# A helical minibinder against an Enterobacteriaceae helix-turn-helix protein

## The starting design

The starting design was a 93-residue minibinder that laid its first helix across a helix-turn-helix domain-containing protein from Enterobacteriaceae. All structures and binding effects described here were computed, and none was measured.

Target sequence: MMEKISYVKDLISWIDENLDERLTLDTITIKSGYSKWYLQLVFKQVQGVSLGSYVRTRRLTEAARELQSGDHSILDIALKYHFDCQQSFTRAFKREFAMTPGTFRKTAKVWSRASAQFPIVHSALSCHPAATQ

Starting binder sequence: NNLKKNLTDYQQHLLDSMKYFLETQLNALENGLMETKEVKEGIEKYVKRIAKHFPEEMRKFLLSFAEKFSTQAKDKEEAIKIIKEFLEELEKQ

Predicted structure:
Amino acid sequence: MMEKISYVKDLISWIDENLDERLTLDTITIKSGYSKWYLQLVFKQVQGVSLGSYVRTRRLTEAARELQSGDHSILDIALKYHFDCQQSFTRAFKREFAMTPGTFRKTAKVWSRASAQFPIVHSALSCHPAATQ
Amino acid sequence: NNLKKNLTDYQQHLLDSMKYFLETQLNALENGLMETKEVKEGIEKYVKRIAKHFPEEMRKFLLSFAEKFSTQAKDKEEAIKIIKEFLEELEKQ
């Protein structure tokens, strides 16, 4: 069990760094010597969720962050994270976050814009050295 | 403090995503972008869905928040307060 836990943690670290890459079981299994079937079994045993579900959930979270922080189209974000189409992405995203990607972007960008912008309404205009850091 | 111990990486990711999601909902409420009813329905659905992936102690904590939010967030100001209090409590764990 401890060897399996350590292996799965290493796998997760690699997955988390490569979410926008085409993740195949071949590329994941090369280092371990495990069969594709055994890898999926061990992953679910340790994490309590299938490997595929883990990857999908992680990708949806990164997509949400990109919806907030950038201006890339919803289609481009969906394709970046290897969803078949925008419709498939929208369905998965809505299941995960309880709203469409478009609605999420609208609400999340308002937060990002409000915190980054310099609204006259706030009295934060005093001469602070704005944190360039 | 004990609620986050021995969580899997997946479970920890779910908590981080929930924190992020709740922060976006808080912002939507504060800026009048969503009705309180919509935010309540979204948060309840989201939290109940992820809670089943956690051990009993954390699951009870998450479901307690969903129940409190569903029953006690009567208006925008109370909804904001409850979300902020939950995020603070979660951070202490």

At one end, binder T8, D9 and Y10 gathered around target Q47. Further along helix 1, binder Y20, F21 and T24 faced target F97 and F104. The following loop rested on target T107 and V110, and helix 2 reached target R95, E96 and F97. Each variant was made from, and compared with, the incumbent, the best design up to that point. All mutated positions are the binder's.

## The ends of helix 1 and the face of helix 2

D to E at position 9 with G to R at position 42 gave a predicted gain. Binder E9 kept the salt bridge to target K9 and the hydrogen bonds to Q47, while its longer chain also lay against K9. Binder R42 rested on target A98 and M99, where glycine had only grazed A98. The pose shifted, and neither mutation could be credited alone. Both were carried forward.

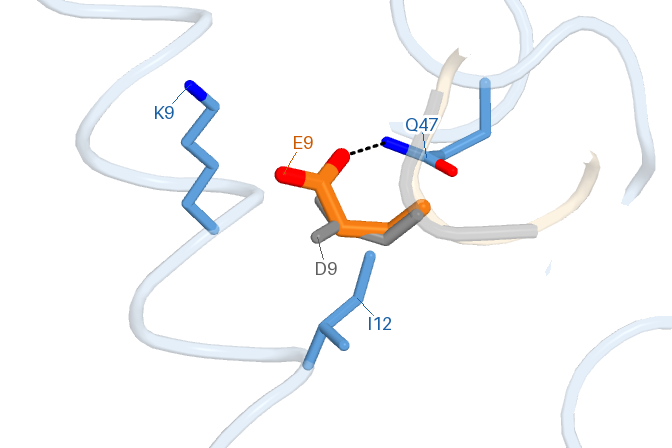
D to E at position 9 beside target K9, I12 and Q47, with the old side chain gray, the new one orange and target residues blue. These views use one predicted model apiece and draw its polar contacts as dashes; the text counts only contacts that most of the models share.

A predicted loss followed N to M at position 31 with L to I at position 33. Both new residues touched target V110, as before, but position 33 gave up target T107, perhaps because isoleucine branches closer to the backbone. Binder E9 also lost its backbone hydrogen bond to target Q47.

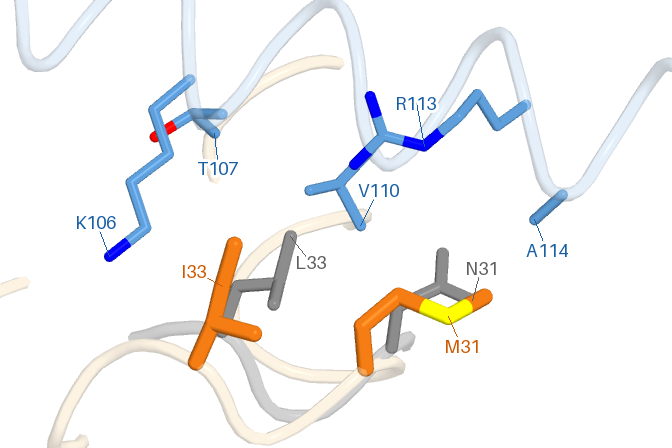
L to I at position 33 and N to M at position 31, near target T107 and V110.

T to S at position 8, E to L at position 9 and N to T at position 31 produced a large predicted loss. No reliable binding arrangement emerged. Leucine cannot form the salt bridge to target K9, which may have contributed.

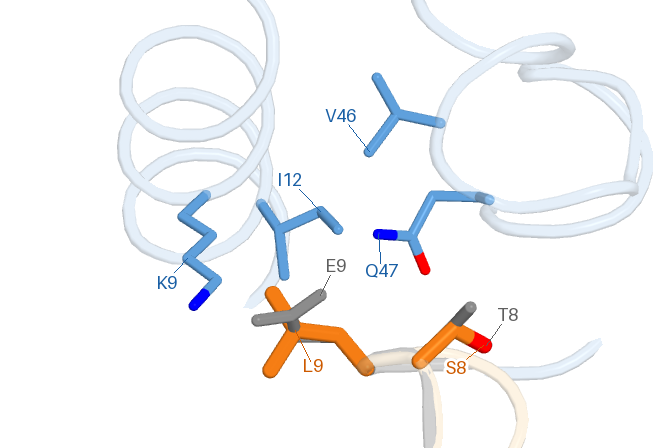
E to L at position 9 and T to S at position 8, overlaid on the earlier pose near target K9, I12 and Q47.

H to Y at position 13, N to T at position 27 and Y to F at position 46 also brought a large predicted loss. The replaced residues had hydrogen bonded to target T61, bonded to the T107 backbone and leaned on E96 and F97, respectively. The variant could not be placed with confidence, so the cause stayed unresolved.

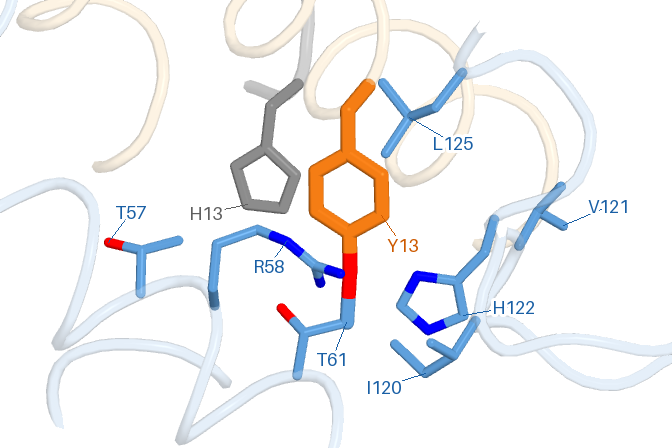
H to Y at position 13, near target T57, R58 and T61.

## The middle of helix 1 and its flanks

Y to L at position 20, Y to H at position 46 and L to E at position 63 yielded a predicted gain. Binder L20 kept nonpolar contact with target A64 and F104 while giving up tyrosine's hydrogen bonds and its reach to R65 and Q68, suggesting that a compact hydrophobic residue sufficed. Binder H46 traded contact with target E96 and F97 for a hydrogen bond to the E96 backbone. Position 63, in helix 3, made no lasting target contact. All three entered the incumbent.

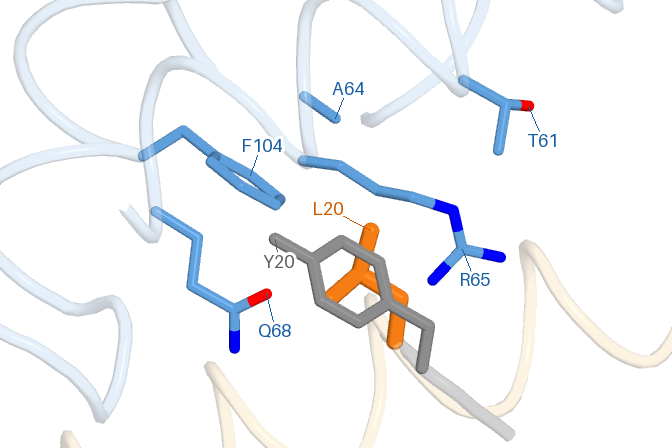
Y to L at position 20, among target A64, R65, Q68 and F104.

Combining E to I at position 9, H to W at position 13 and A to L at position 28 led to a large predicted loss, without a dependable pose. In the incumbent, binder H13 hydrogen bonded to target D16, Y54 and R58. Bulky tryptophan may have fitted that polar site poorly, although the charge at position 9 was removed too.

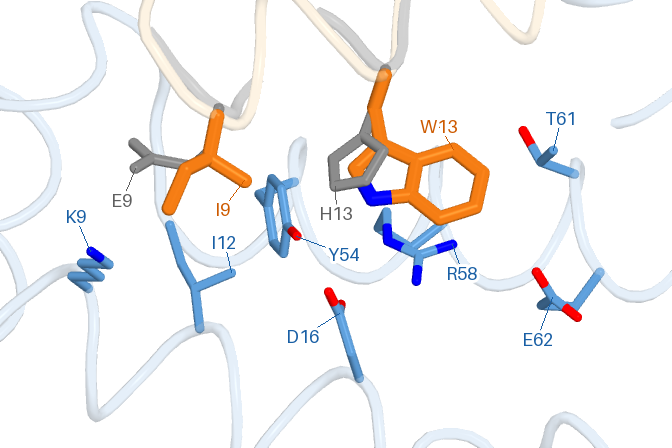
H to W at position 13 and E to I at position 9, near target K9, D16, Y54 and R58.

For N to M at position 27 with A to L at position 28, the predicted loss was large. Methionine touched target W111 but could not keep asparagine's hydrogen bond to the T107 backbone. Leucine met T107 as alanine had. Binder L20 and R42 lost target A64 and M99, respectively, so the added bulk may have unseated the binder.

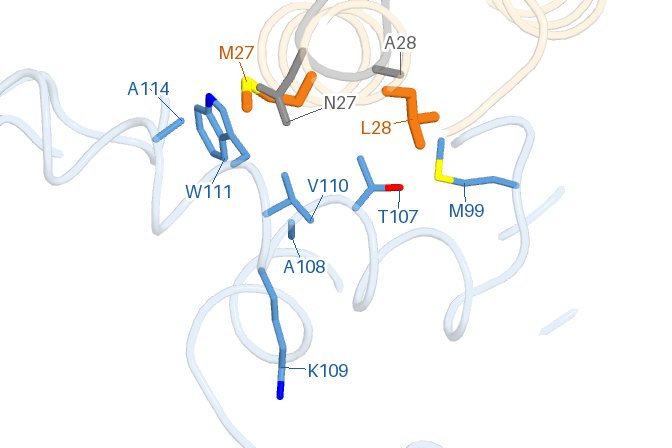
N to M at position 27 and A to L at position 28, near target T107 and W111.

T to D at position 8, L to M at position 20 and R to H at position 42 resulted in a large predicted loss. Binder M20 additionally reached target R65 and F97, but D8 only skimmed Q47, and H42 lost M99 and the hydrogen bond to the A98 backbone. The pose shifted, and binder E9 no longer lay against target K9 and I12. Central contacts apparently did not offset those lost at the edges.

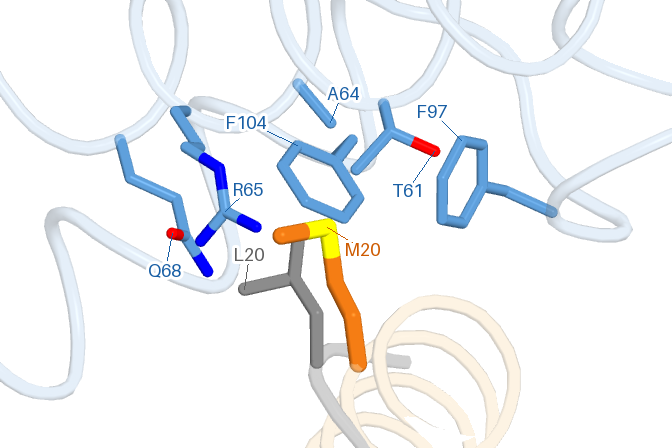
L to M at position 20, near target A64, R65, F97 and F104.

E to D at position 9, S to G at position 17 and K to E at position 52 left predicted binding essentially unchanged. Binder D9 retained target I12 and Q47 without the K9 salt bridge, and G17 lacked serine's hydrogen bond to target T61. Position 52 stayed off the interface. Neither interaction seemed indispensable, though new contacts from binder F21 and H46 may have compensated. The incumbent was retained.

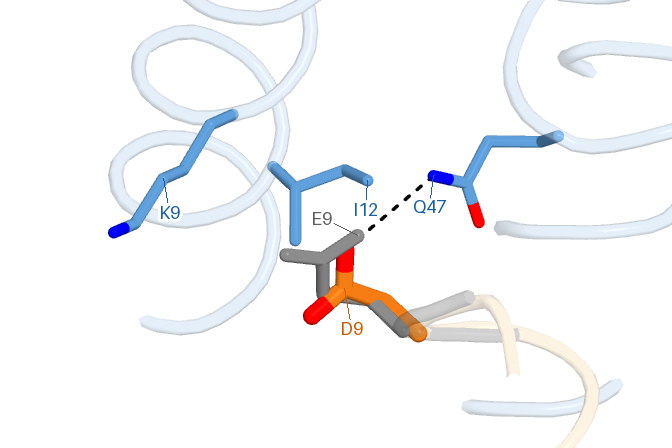
E to D at position 9, beside target K9, I12 and Q47.

## The first half of helix 1

A large predicted loss came with T to S at position 8 and H to D at position 13. Serine, lacking threonine's methyl group, scarcely reached target Q47. Binder D13 formed a salt bridge to target R58 but sat close to the like-charged target D16, and that repulsion may have outweighed the new pairing.

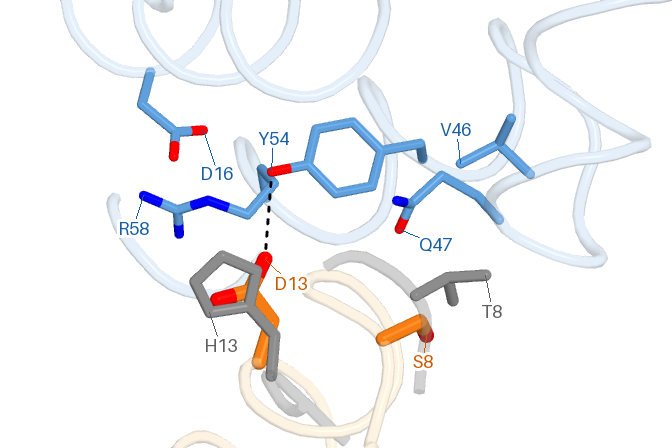
H to D at position 13 and T to S at position 8, near target D16, Q47, Y54 and R58.

L to Q at position 14, L to E at position 20 and T to N at position 24 caused a large predicted loss and left the binding mode uncertain. Binder L14 had been peripheral, but L20 and T24 both rested on target F104. Burying more polar groups against that ring was probably unfavorable.

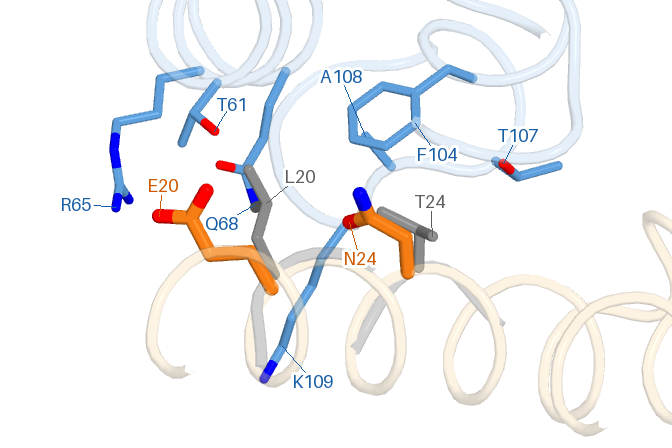
L to E at position 20 and T to N at position 24, overlaid on the earlier pose near target F104 and T107.

The variant with Y to F at position 10, D to K at position 16 and Q to K at position 25 showed a large predicted loss. Binder F10 kept tyrosine's contacts with target Q47, V49, Y54 and T57, and K16 remained marginal. Binder K25 settled on target M99 while R42 lost A98 and M99. Competition between these positive side chains was possible, but the contacts gave no clear explanation.

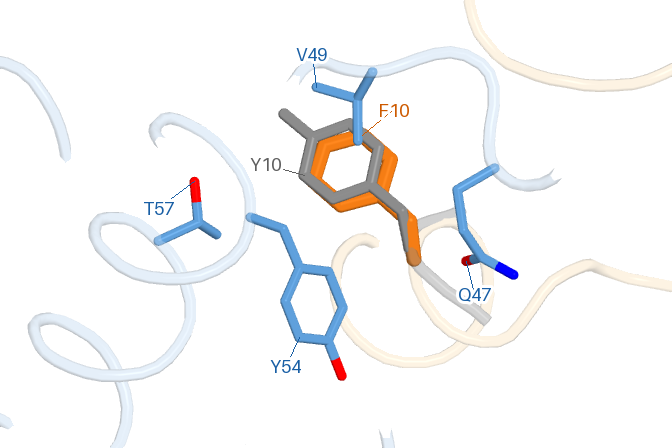
Y to F at position 10, among target Q47, V49, Y54 and T57.

T to N at position 8 with S to W at position 17 registered a large predicted loss. Binder N8 added a hydrogen bond to the target Q47 backbone, and W17 spread over target T57, L60, T61, E96 and F97. However, binder H13 moved from target D16 and Y54 toward T57 and T61. The large ring may have displaced the helix despite its extra contacts.

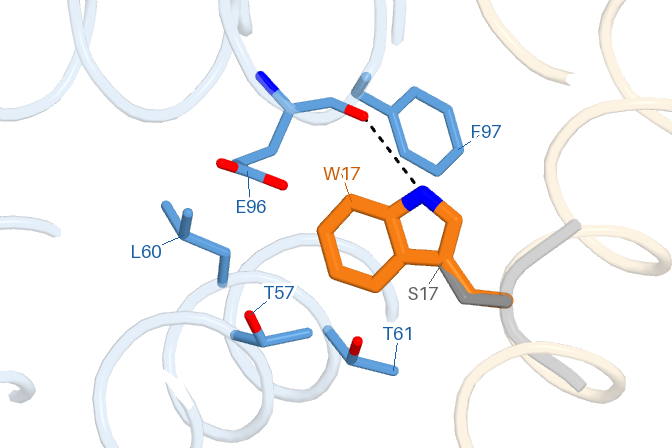
S to W at position 17, near target T57, L60, T61, E96 and F97.

With E to R at position 9, D to E at position 16 and L to H at position 20, the predicted loss was again large. No trustworthy pose was obtained. Arginine would bring a like charge toward target K9, and histidine a polar ring toward F104, so either could have contributed.

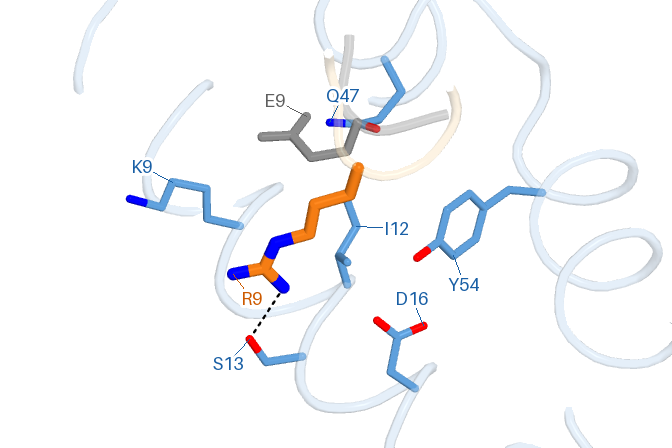
E to R at position 9, near target K9, I12 and Q47.

## The F104 and Q47 patches

T to V at position 24 with F to E at position 54 delivered a predicted gain. Valine, similar in shape to threonine but without the hydroxyl, kept target F104, T107 and A108 and added M99. Binder L20 and H46 also gained contact with target F97, although R49 lost E96. Position 54, in a loop, had no persistent target contact, making better hydrophobic fit at position 24 the likelier, though unisolated, cause. Both mutations were kept.

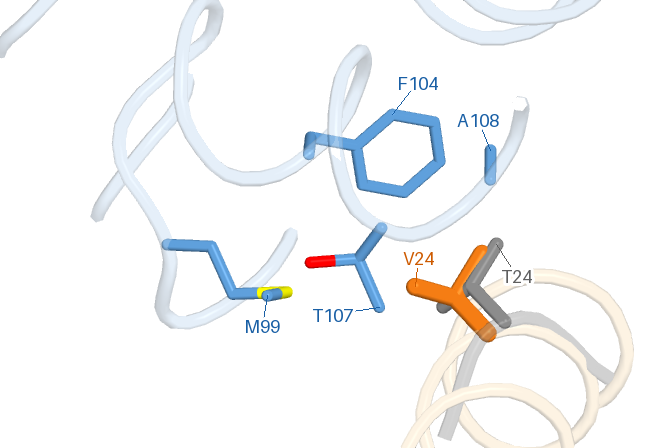
T to V at position 24, among target M99, F104, T107 and A108.

T to Q at position 8, E to N at position 9 and V to I at position 24 incurred a large predicted loss, with no credible pose. Isoleucine may have overfilled the site by target F104, but the simultaneous changes beside target K9 and Q47 prevented attribution.

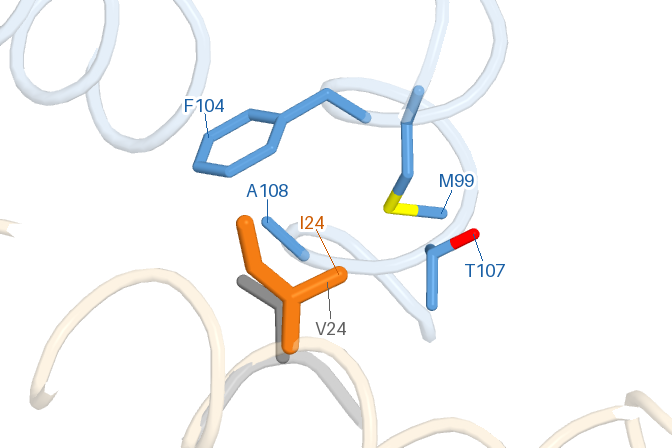
V to I at position 24, overlaid on the earlier pose near target M99, F104, T107 and A108.

E to P at position 9 with Y to F at position 10 gave a large predicted loss. Binder F10 preserved tyrosine's contacts, whereas P9 touched only target I12 and binder T8 left Q47. Proline has neither a carboxylate nor a backbone NH, which plausibly explained the vanished bonds to target K9 and Q47.

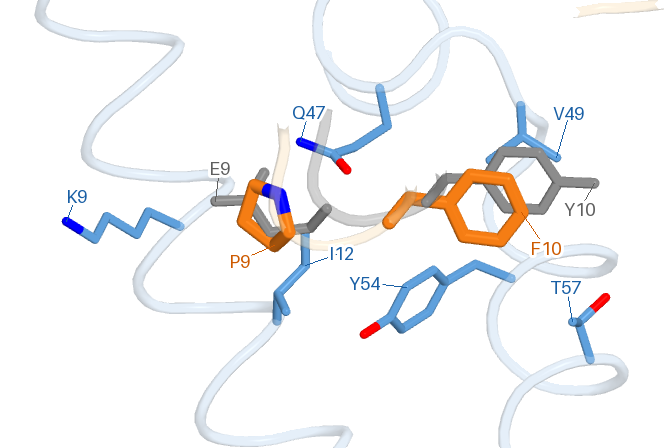
Y to F at position 10 and E to P at position 9, near target K9, I12, Q47 and Y54.

## What the target wants from a binder

The best design carried E9, L20, V24, R42, H46, E54 and E63. It had a confidently modelled interface and a large predicted gain over the start.

Final binder sequence: NNLKKNLTEYQQHLLDSMKLFLEVQLNALENGLMETKEVKERIEKHVKRIAKHEPEEMRKFLESFAEKFSTQAKDKEEAIKIIKEFLEELEKQ

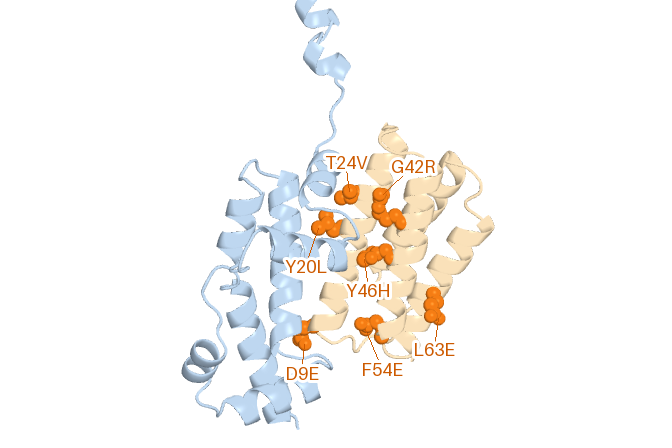
The final complex, with the target pale blue, the binder pale orange and side chains that differ from the start as orange spheres.

The predictions favored a hydrophobic center with polar anchors, although mutations were always tested in groups. Binder L20, F21 and V24 covered the target surface formed by A64, F97, M99 and F104, where modestly sized aliphatic residues at positions 20 and 24 did best. At the start of helix 1, the preference was for T8, an acid at position 9 and Y10 around target K9 and Q47, followed by H13 against Y54 and R58. Binder N27, R42, H46 and R49 supplied hydrogen bonds to the target backbone at T107, A98, E96 and R95, respectively, and L33 rested on T107 and V110.

The predictions argued against removing the negative charge at position 9, placing an acid at position 13 near target D16, putting more polar residues at positions 20 and 24, and adding bulk at positions 13, 17, 27 and 28. Extra contacts at one site did not bring a predicted gain by themselves, and often came at the expense of contacts elsewhere.